Designing a minibinder for a Fur family regulator

The surface covered by this binder is formed by two helical stretches, a strand and nearby loops of a Fur family transcriptional regulator from Fannyhessea vaginae. It is a nonpolar patch bordered by polar and charged side chains. None of the binders here has been made or assayed, so all structures and outcomes are computed predictions.

Target sequence: MYEGSLGVVVERRSYNTRQKKIIGEFLANNQDHYLSVDEIYARLAQQNESPGRTTVYRTLEAFVKDGIVAKVAAPGGEESRYRLAGKGQEYGQLVCICCGKVIPFDCDALVNFASHVHNEHKFVVDLMRSVMYGYCSDCTLHQSPAVHDKK

Starting binder, 80 residues: EKLSVKISENKDGSFTMEVYDKNGNLLARLIAKAIDDDGDKALVTLTTKDGEIFEFKVKADDGIVALLAIFALVRDYLLQ

Backbone model:
């Protein structure tokens, strides 16, 4: 039952603790960006004894389930991005598709939009989990052709 | 602005997080210990460079998760 796997369980717990420490430290030191598994893995791979990509993914997902890591999915099925959850994540966020920069915003227009959606569509927007993807000013100089000005 | 963070495991199984400013000065130390029979709660003690002491009870599976949760909560306070 588990006696035959006790040594495996112990090693996995010790391995998980060390990997959680490495990945947790990285997230705490990089709170200003949503980063993909590949980006986190590549940054950590510059170190000795860095976690494997599958371990990075599994650890990030476990942190999401624990509620300490925020996960956002890019439009169009791109890989998810992760960030240590911050205090005051009670308002929507702007996330740059190009560089991953997070711009928190607390805007009356967002509140008015949520009220409009409620009144017109009978839907309650969860502003704390709302993310808008776009391009920050540093990245608009290299604008994607898919972004069009609509009047 | 930017903080630097180091997490270590203590001999008794508790975890310590040290938080440094960009110049390498220690701003705070957080220590996470299990506090109940169920093992799903931790006490996190934050000691700042000015000698302030804060205690947080956290529902967390392990001490690393507890440290990260409290760090995320207090990061802006430590930067002021």
């Amino acid at each position: 039952m588990y006696e035959g796997s006790l040594g495996v369980v112990v090693e996995r717990r010790s391995y998980n603790t060390r990997q959680k420490k490495i990945i947790g430290e990285f997230l705490a030191n990089n709170q200003d960006h949503y980063l993909s598994v590949d980006e986190i893995y590549a940054r950590l791979a510059q170190q000795n004894e860095s976690p494997g990509r599958t371990t990075v993914y599994r650890t990030l997902e476990a942190f999401v389930k624990d509620g300490i890591v925020a996960k956002v999915a890019a439009p169009g099925g791109e890989e998810s991005r992760y960030r240590l959850a911050g205090k005051g994540q009670e308002y929507g966020q702007l996330v740059c598709i190009c560089c991953g920069k997070v711009i928190p915003f607390d805007c009356d227009a967002l509140v008015n939009f949520a009220s409009h959606v409620h009144n017109e569509h009978k839907f309650v927007v969860d502003l704390m989990r709302s993310v808008m993807y776009g391009y920050c000013s540093d990245c608009t100089l290299h604008q994607s052709p898919a972004v069009h000005d609509k009047k | 602005e930017k903080l630097s963070v180091k997490i270590s495991e203590n001999k008794d199984g508790s975890f310590t997080m040290e938080v440094y400013d960009k110049n390498g000065n220690l701003l705070a130390r957080l220590i996470a210990k299990a506090i109940d029979d169920d093992g799903d709660k931790a006490l996190v003690t934050l000691t700042t460079k000015d000698g302030e002491i804060f205690e947080f009870k956290v529902k967390a599976d392990d001490g690393i998760v507890a440290l990260l949760a409290i760090f995320a909560l207090v990061r802006d306070y430590l930067l002021q």

The binder's helix lays Val65, Leu68, Phe71 and Ala72 across the target's Gly24, Ala28, Phe63, Ile68 and Leu84. Alongside, Val5 and Ile7 of its first strand make backbone hydrogen bonds to target Asn29 and Glu25. Each variant is built on the reference, the best design so far, and its substitutions are kept only if it does better.

1. S4T adds a methyl group to binder Ser4, a strand residue that grazes target Asn29. Gain, loss, or wash? Prediction: a wash. Thr4 stays just as peripheral, and a new backbone hydrogen bond between binder Ile7 and target Lys21 brings no evident benefit.

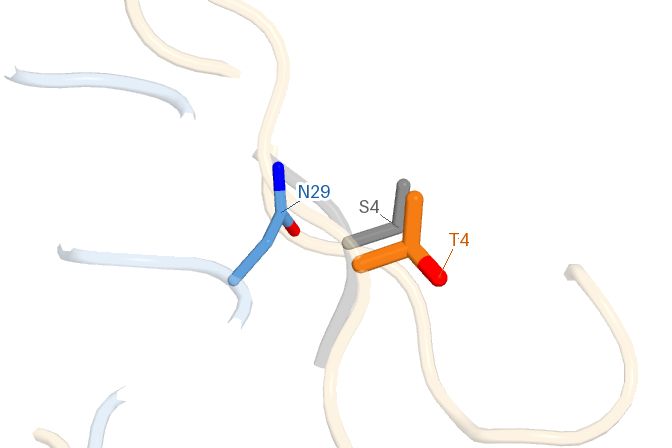
S4T beside target Asn29, with the old side chain gray, the new one orange and the target's residues blue. The close-ups each come from a single predicted structure, whose polar contacts are dashed; only those that persist from model to model count as bonds in the text.

2. L3V shortens binder Leu3, also in light contact with target Asn29. True or false: this boosts affinity. Prediction: false; affinity stays level. Valine keeps the same faint contact, suggesting that little depends on this side chain.

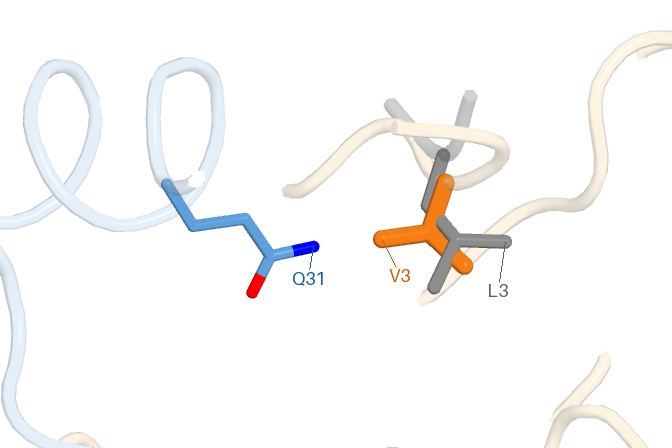
L3V near target Gln31.

3. I7Q+A72Y replaces binder Ile7, which rests on target Lys21 and Glu25, and Ala72, which meets target Leu84. Should binding rise or fall? Prediction: fall sharply, most likely. The variant cannot be placed reliably on the target, so no contacts explain the loss. Glutamine may weaken nonpolar packing, or tyrosine may be too bulky.

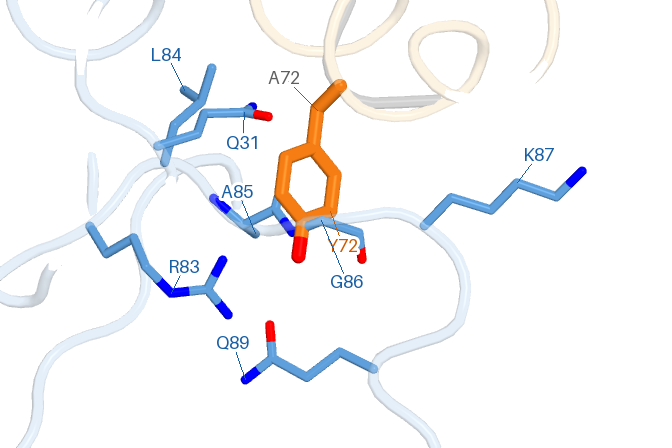
A72Y laid onto the earlier design's pose, near target Gln31, Leu84 and Lys87.

4. A69K lengthens Ala69 of the binder's helix, which scarcely reaches target Ile68. A quick check: gain, loss, or wash? Prediction: a gain, making this the reference. Lys69 lies against Ile68, probably using the hydrocarbon stem of its side chain to cover nonpolar surface. Binder Arg75 also settles against target Gln31.

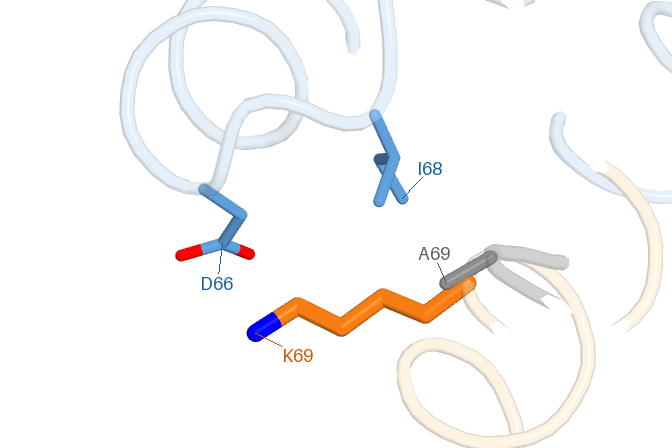
A69K with target Asp66 and Ile68.

5. E1Q+K6E neutralizes binder Glu1 and reverses the charge of Lys6, which brush target Asp32 and Glu25 respectively. Is it true that affinity improves? Prediction: no, it holds steady. Gln1 skims target Asn29 and Gln31, while Glu6 remains near Glu25, perhaps too loosely for charge to matter.

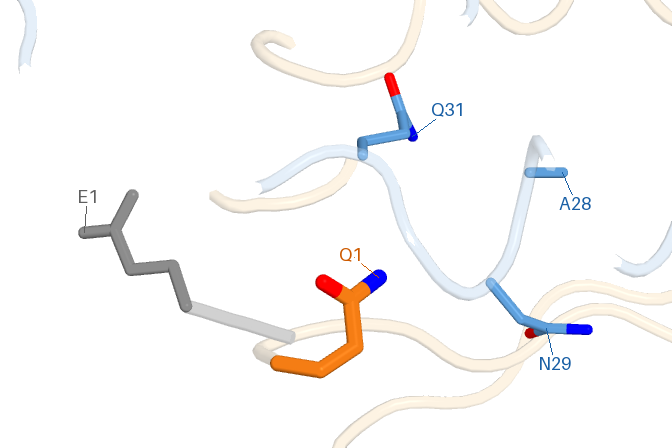
E1Q near target Ala28, Asn29 and Gln31, with the old binder laid onto the new pose.

6. V65K+K69Y changes two binder helix residues that contact target Ile68, with Val65 also touching target Asp66. Relative to the reference, does this raise or lower binding? Prediction: it probably lowers it. Both positions keep those contacts, and Lys65 adds a salt bridge to Asp66. That may not repay the cost of bringing a charge onto the nonpolar patch, though the tyrosine could also be responsible.

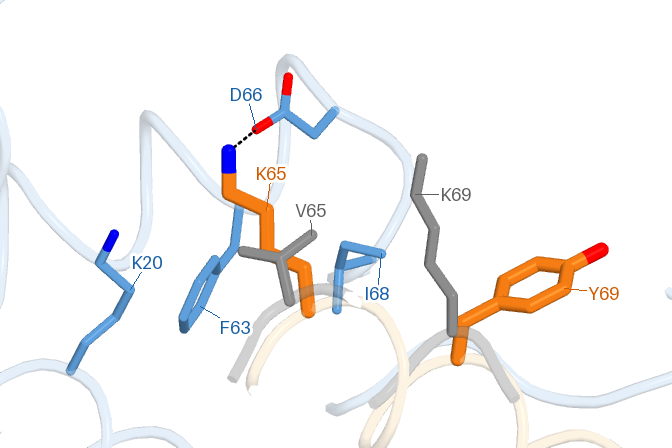
V65K+K69Y with target Lys20, Phe63, Asp66 and Ile68.

7. V5T puts a hydroxyl in place of a methyl on binder Val5, which sits against target Ala28. Gain, loss, or wash? Prediction: a loss. Thr5 retains that contact and the backbone bond to target Asn29, and adds another hydrogen bond to Asn29. Since the two side chains have similar shapes, polarity is the likely problem: a hydroxyl must shed water to enter an interface.

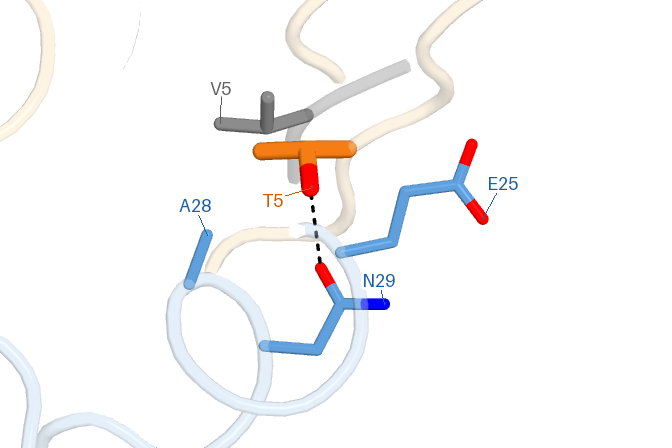
V5T with target Glu25, Ala28 and Asn29.

8. L26F+L73E alters binder Leu26 in a loop and Leu73 in the helix, neither in consistent contact with the target in the reference. True or false: affinity goes up. Prediction: true, and both substitutions carry forward. Phe26 makes no lasting contact, while Glu73 just reaches target Lys87. Attraction between opposite charges could help, but neither substitution is tried alone.

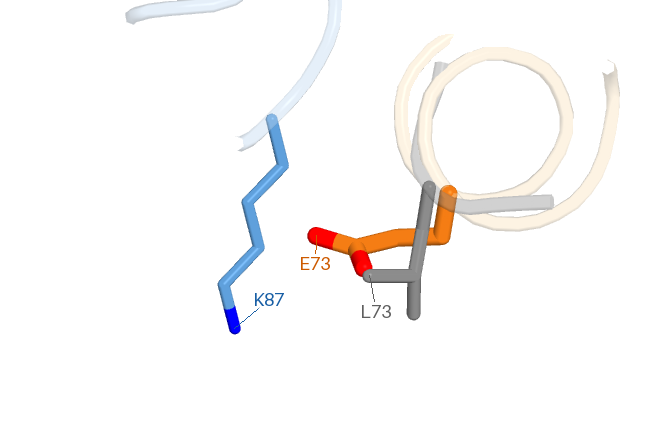
L73E beside target Lys87.

9. V5N+E73L replaces binder Val5, still against target Ala28, and reverts Glu73, close to target Lys87. Would you expect stronger or weaker binding? Prediction: much weaker. Asn5 keeps valine's contacts and adds hydrogen bonds to target Asn29 and the Ala28 backbone, while Leu73 brushes Lys87. As with threonine, polarity at position 5 may be costly, though losing the glutamate may contribute.

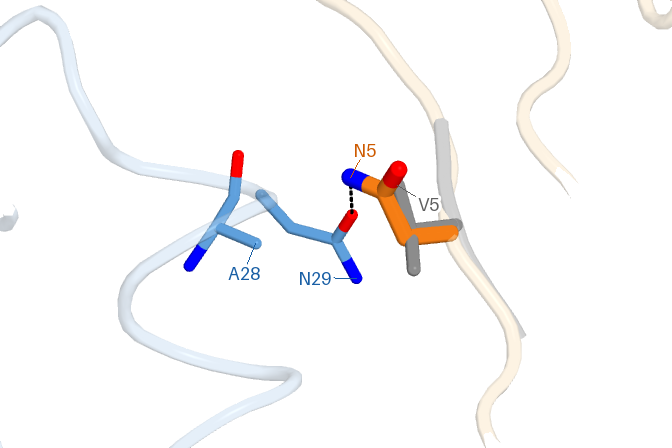
V5N with target Ala28 and Asn29.

10. K6R preserves the positive charge of binder Lys6, at the fringe of target Glu25. Is that a gain, a loss, or a wash? Prediction: a wash. Arginine gets no firmer hold on Glu25, consistent with a position that contributes little whichever charge it carries.

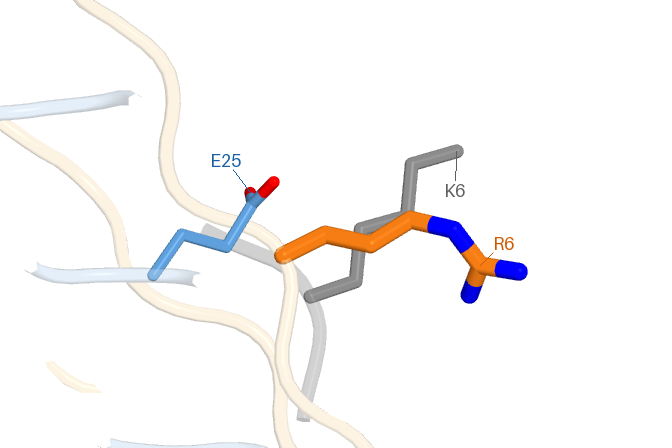
K6R beside target Glu25.

11. L3S+A72M changes binder Leu3, lightly touching target Asn29 and Gln31, and Ala72, now only skimming target Ala85, Gly86 and Lys87. True or false: the pair strengthens binding. Prediction: false; binding stays about level. Ser3 remains marginal. Met72 presses against target Ile68, Leu84 and Ala85, but binder Leu68 loses target Leu84, so the changes may cancel.

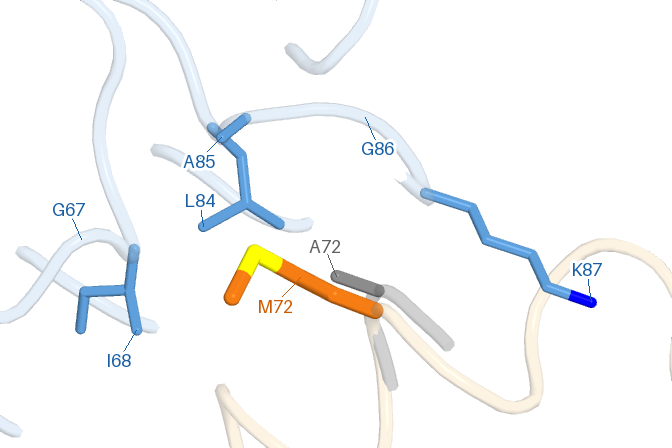
A72M with target Ile68, Leu84, Ala85 and their neighbors.

12. R75G removes the side chain of binder Arg75, which lies against target Gln31 and hydrogen bonds to it. Does this raise or lower binding? Prediction: it most likely lowers it. Gly75 has no stable contact, although binder Ile64 picks up target Thr17. Losing the hold on Gln31 is a plausible cause, and glycine may also loosen the helix.

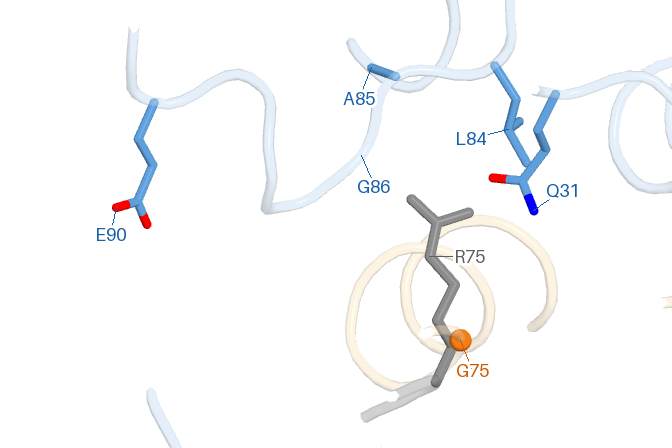
R75G with target Gln31, Leu84 and Ala85.

13. E1R+V65H replaces binder Glu1, now lying along target Asn29, Asn30 and Asp32 and hydrogen bonded to His33 and the Asp32 backbone, and binder Val65, against target Asp66 and Ile68. Gain, loss, or wash? Prediction: a loss. Arg1 loses its hold. His65 adds contact with target Phe63 and a hydrogen bond to Asp66, which also forms a salt bridge with binder Lys69. Either the released terminus or greater polarity at position 65 could outweigh these additions.

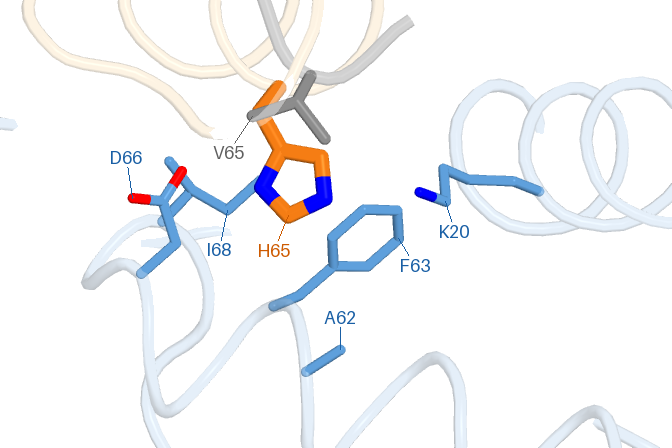
V65H with target Phe63, Asp66 and Ile68.

14. S8E puts a negative charge at binder Ser8, which grazes target Lys21. True or false: affinity rises. Prediction: false; it is essentially unchanged. Glu8 hardly engages the lysine, perhaps because both stay surrounded by water. A salt bridge appears between binder Arg75 and target Asp32, without apparent advantage.

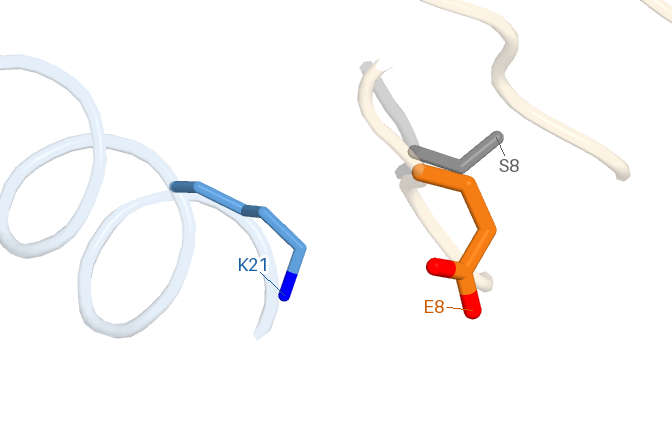
S8E beside target Lys21.

15. A72I enlarges binder Ala72, which only brushes the target's loop from Ala85 to Lys87. Should binding go up or down relative to the reference? Prediction: up, and this variant becomes the reference. Ile72 fits against that loop and target Ile68 and Leu84. Binder Leu68 loses Leu84, while binder Arg75 gains a hydrogen bond to the backbone of target Ala85. A compact, branched side chain seems to fill this space well; methionine and tyrosine may fit less neatly, though each comes with a second substitution.

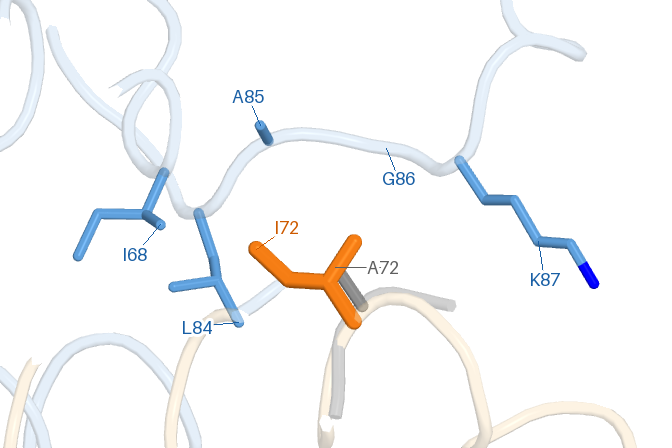
A72I with target Ile68 and Leu84 through Lys87.

16. G63E gives a side chain to binder Gly63, a helix residue with no regular target contact. Gain, loss, or wash here? Prediction: a wash. Glu63 forms a salt bridge with target Arg13, but the attraction may only just pay for ordering two flexible side chains.

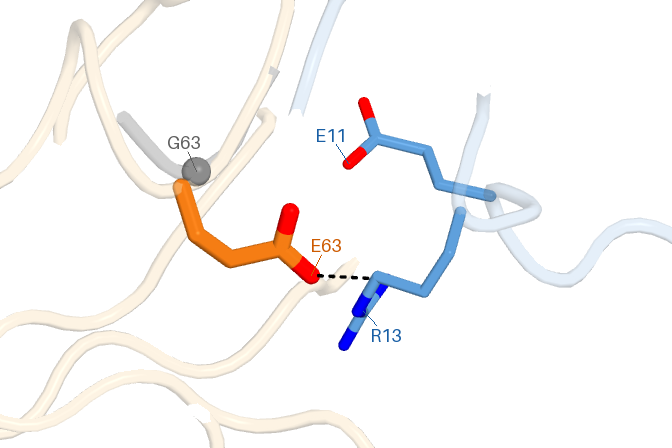
G63E with target Glu11 and Arg13.

17. I64D puts an acid in place of binder Ile64, which nestles against target Lys20 and Lys21. True or false: this boosts affinity. Prediction: false; affinity drops steeply. Asp64 makes only glancing contact with those lysines and target Thr17. Isoleucine probably covers the lysines' nonpolar stems, which a short, charged side chain does poorly despite its complementary charge.

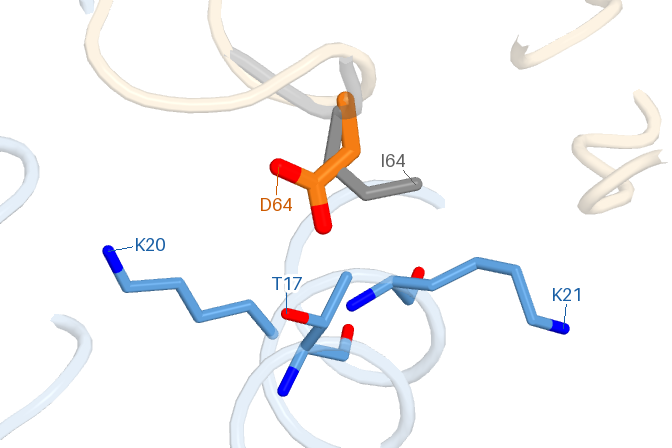
I64D with target Thr17, Lys20 and Lys21.

18. D62I+I64W replaces binder Asp62, a loop residue salt-bridged to target Lys20, and Ile64, against target Lys20 and Lys21. Is binding raised or lowered? Prediction: lowered greatly. Ile62 merely skims target Thr17, and binder Phe15 loses contact with that threonine. Trp64 reaches both lysines, Thr17 and target Phe63. The missing salt bridge, the bulk of tryptophan, or both may be responsible.

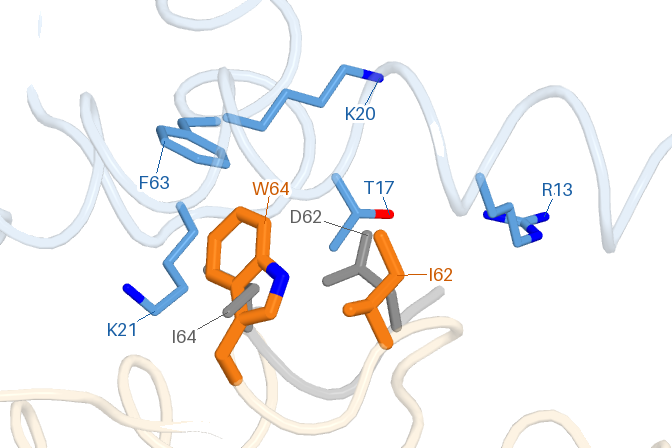
D62I+I64W with target Thr17, Lys20, Lys21 and Phe63.

19. K2H changes binder Lys2, a loop residue without a settled target contact. Gain, loss, or wash? Prediction: a wash. His2 leans on target Asp32 and hydrogen bonds to it, but contacts so near the chain's end may be too mobile to add much.

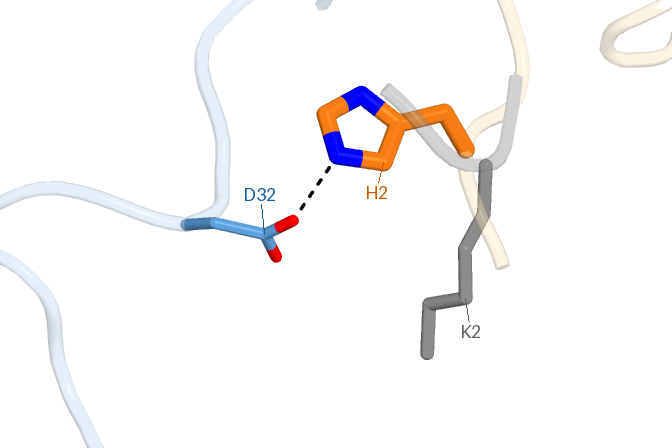
K2H beside target Asp32.

The best design is variant 15, carrying L26F+A69K+A72I+L73E. It is predicted to bind far better than the starting binder, and its interface is modelled with confidence.

Final sequence: EKLSVKISENKDGSFTMEVYDKNGNFLARLIAKAIDDDGDKALVTLTTKDGEIFEFKVKADDGIVALLKIFIEVRDYLLQ

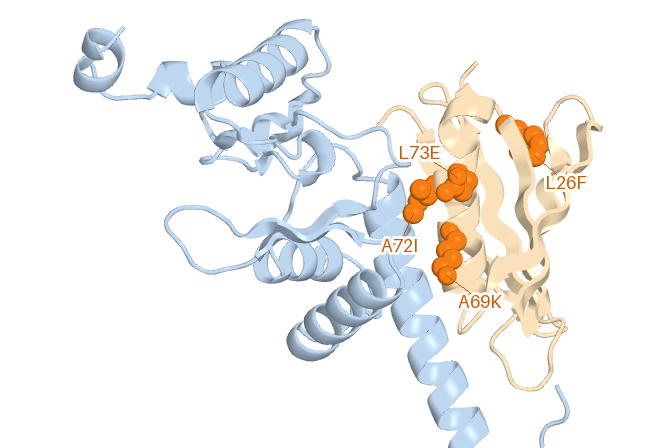
The final complex, with the target pale blue, the binder pale orange and side chains that differ from the start as orange spheres.

The predictions favor a binder helix with a nonpolar face, in which Val65, Leu68, Phe71 and Ile72 cover the patch around target Phe63, Ile68 and Leu84. Isoleucine at binder position 72 and lysine at 69 each improve on alanine, apparently by extending that cover. Beside this core, the favored side chains are modest in size and nonpolar: binder Val5 on target Ala28, and binder Ile64 on target Lys20 and Lys21. Binder Ile7, Phe15, Leu68 and Phe71 also sit in the interface, though no variant isolates their contributions.

At the rim, the predictions favor keeping binder Arg75 against target Gln31 and, less certainly, binder Asp62 and Glu73 near target Lys20 and Lys87. They argue against polar replacements at binder positions 5 and 64, and possibly 65. Large aromatics at 64, 69 or 72 deserve caution, although they appear only in paired substitutions. An extra hydrogen bond or salt bridge at the edge does not by itself promise better predicted binding.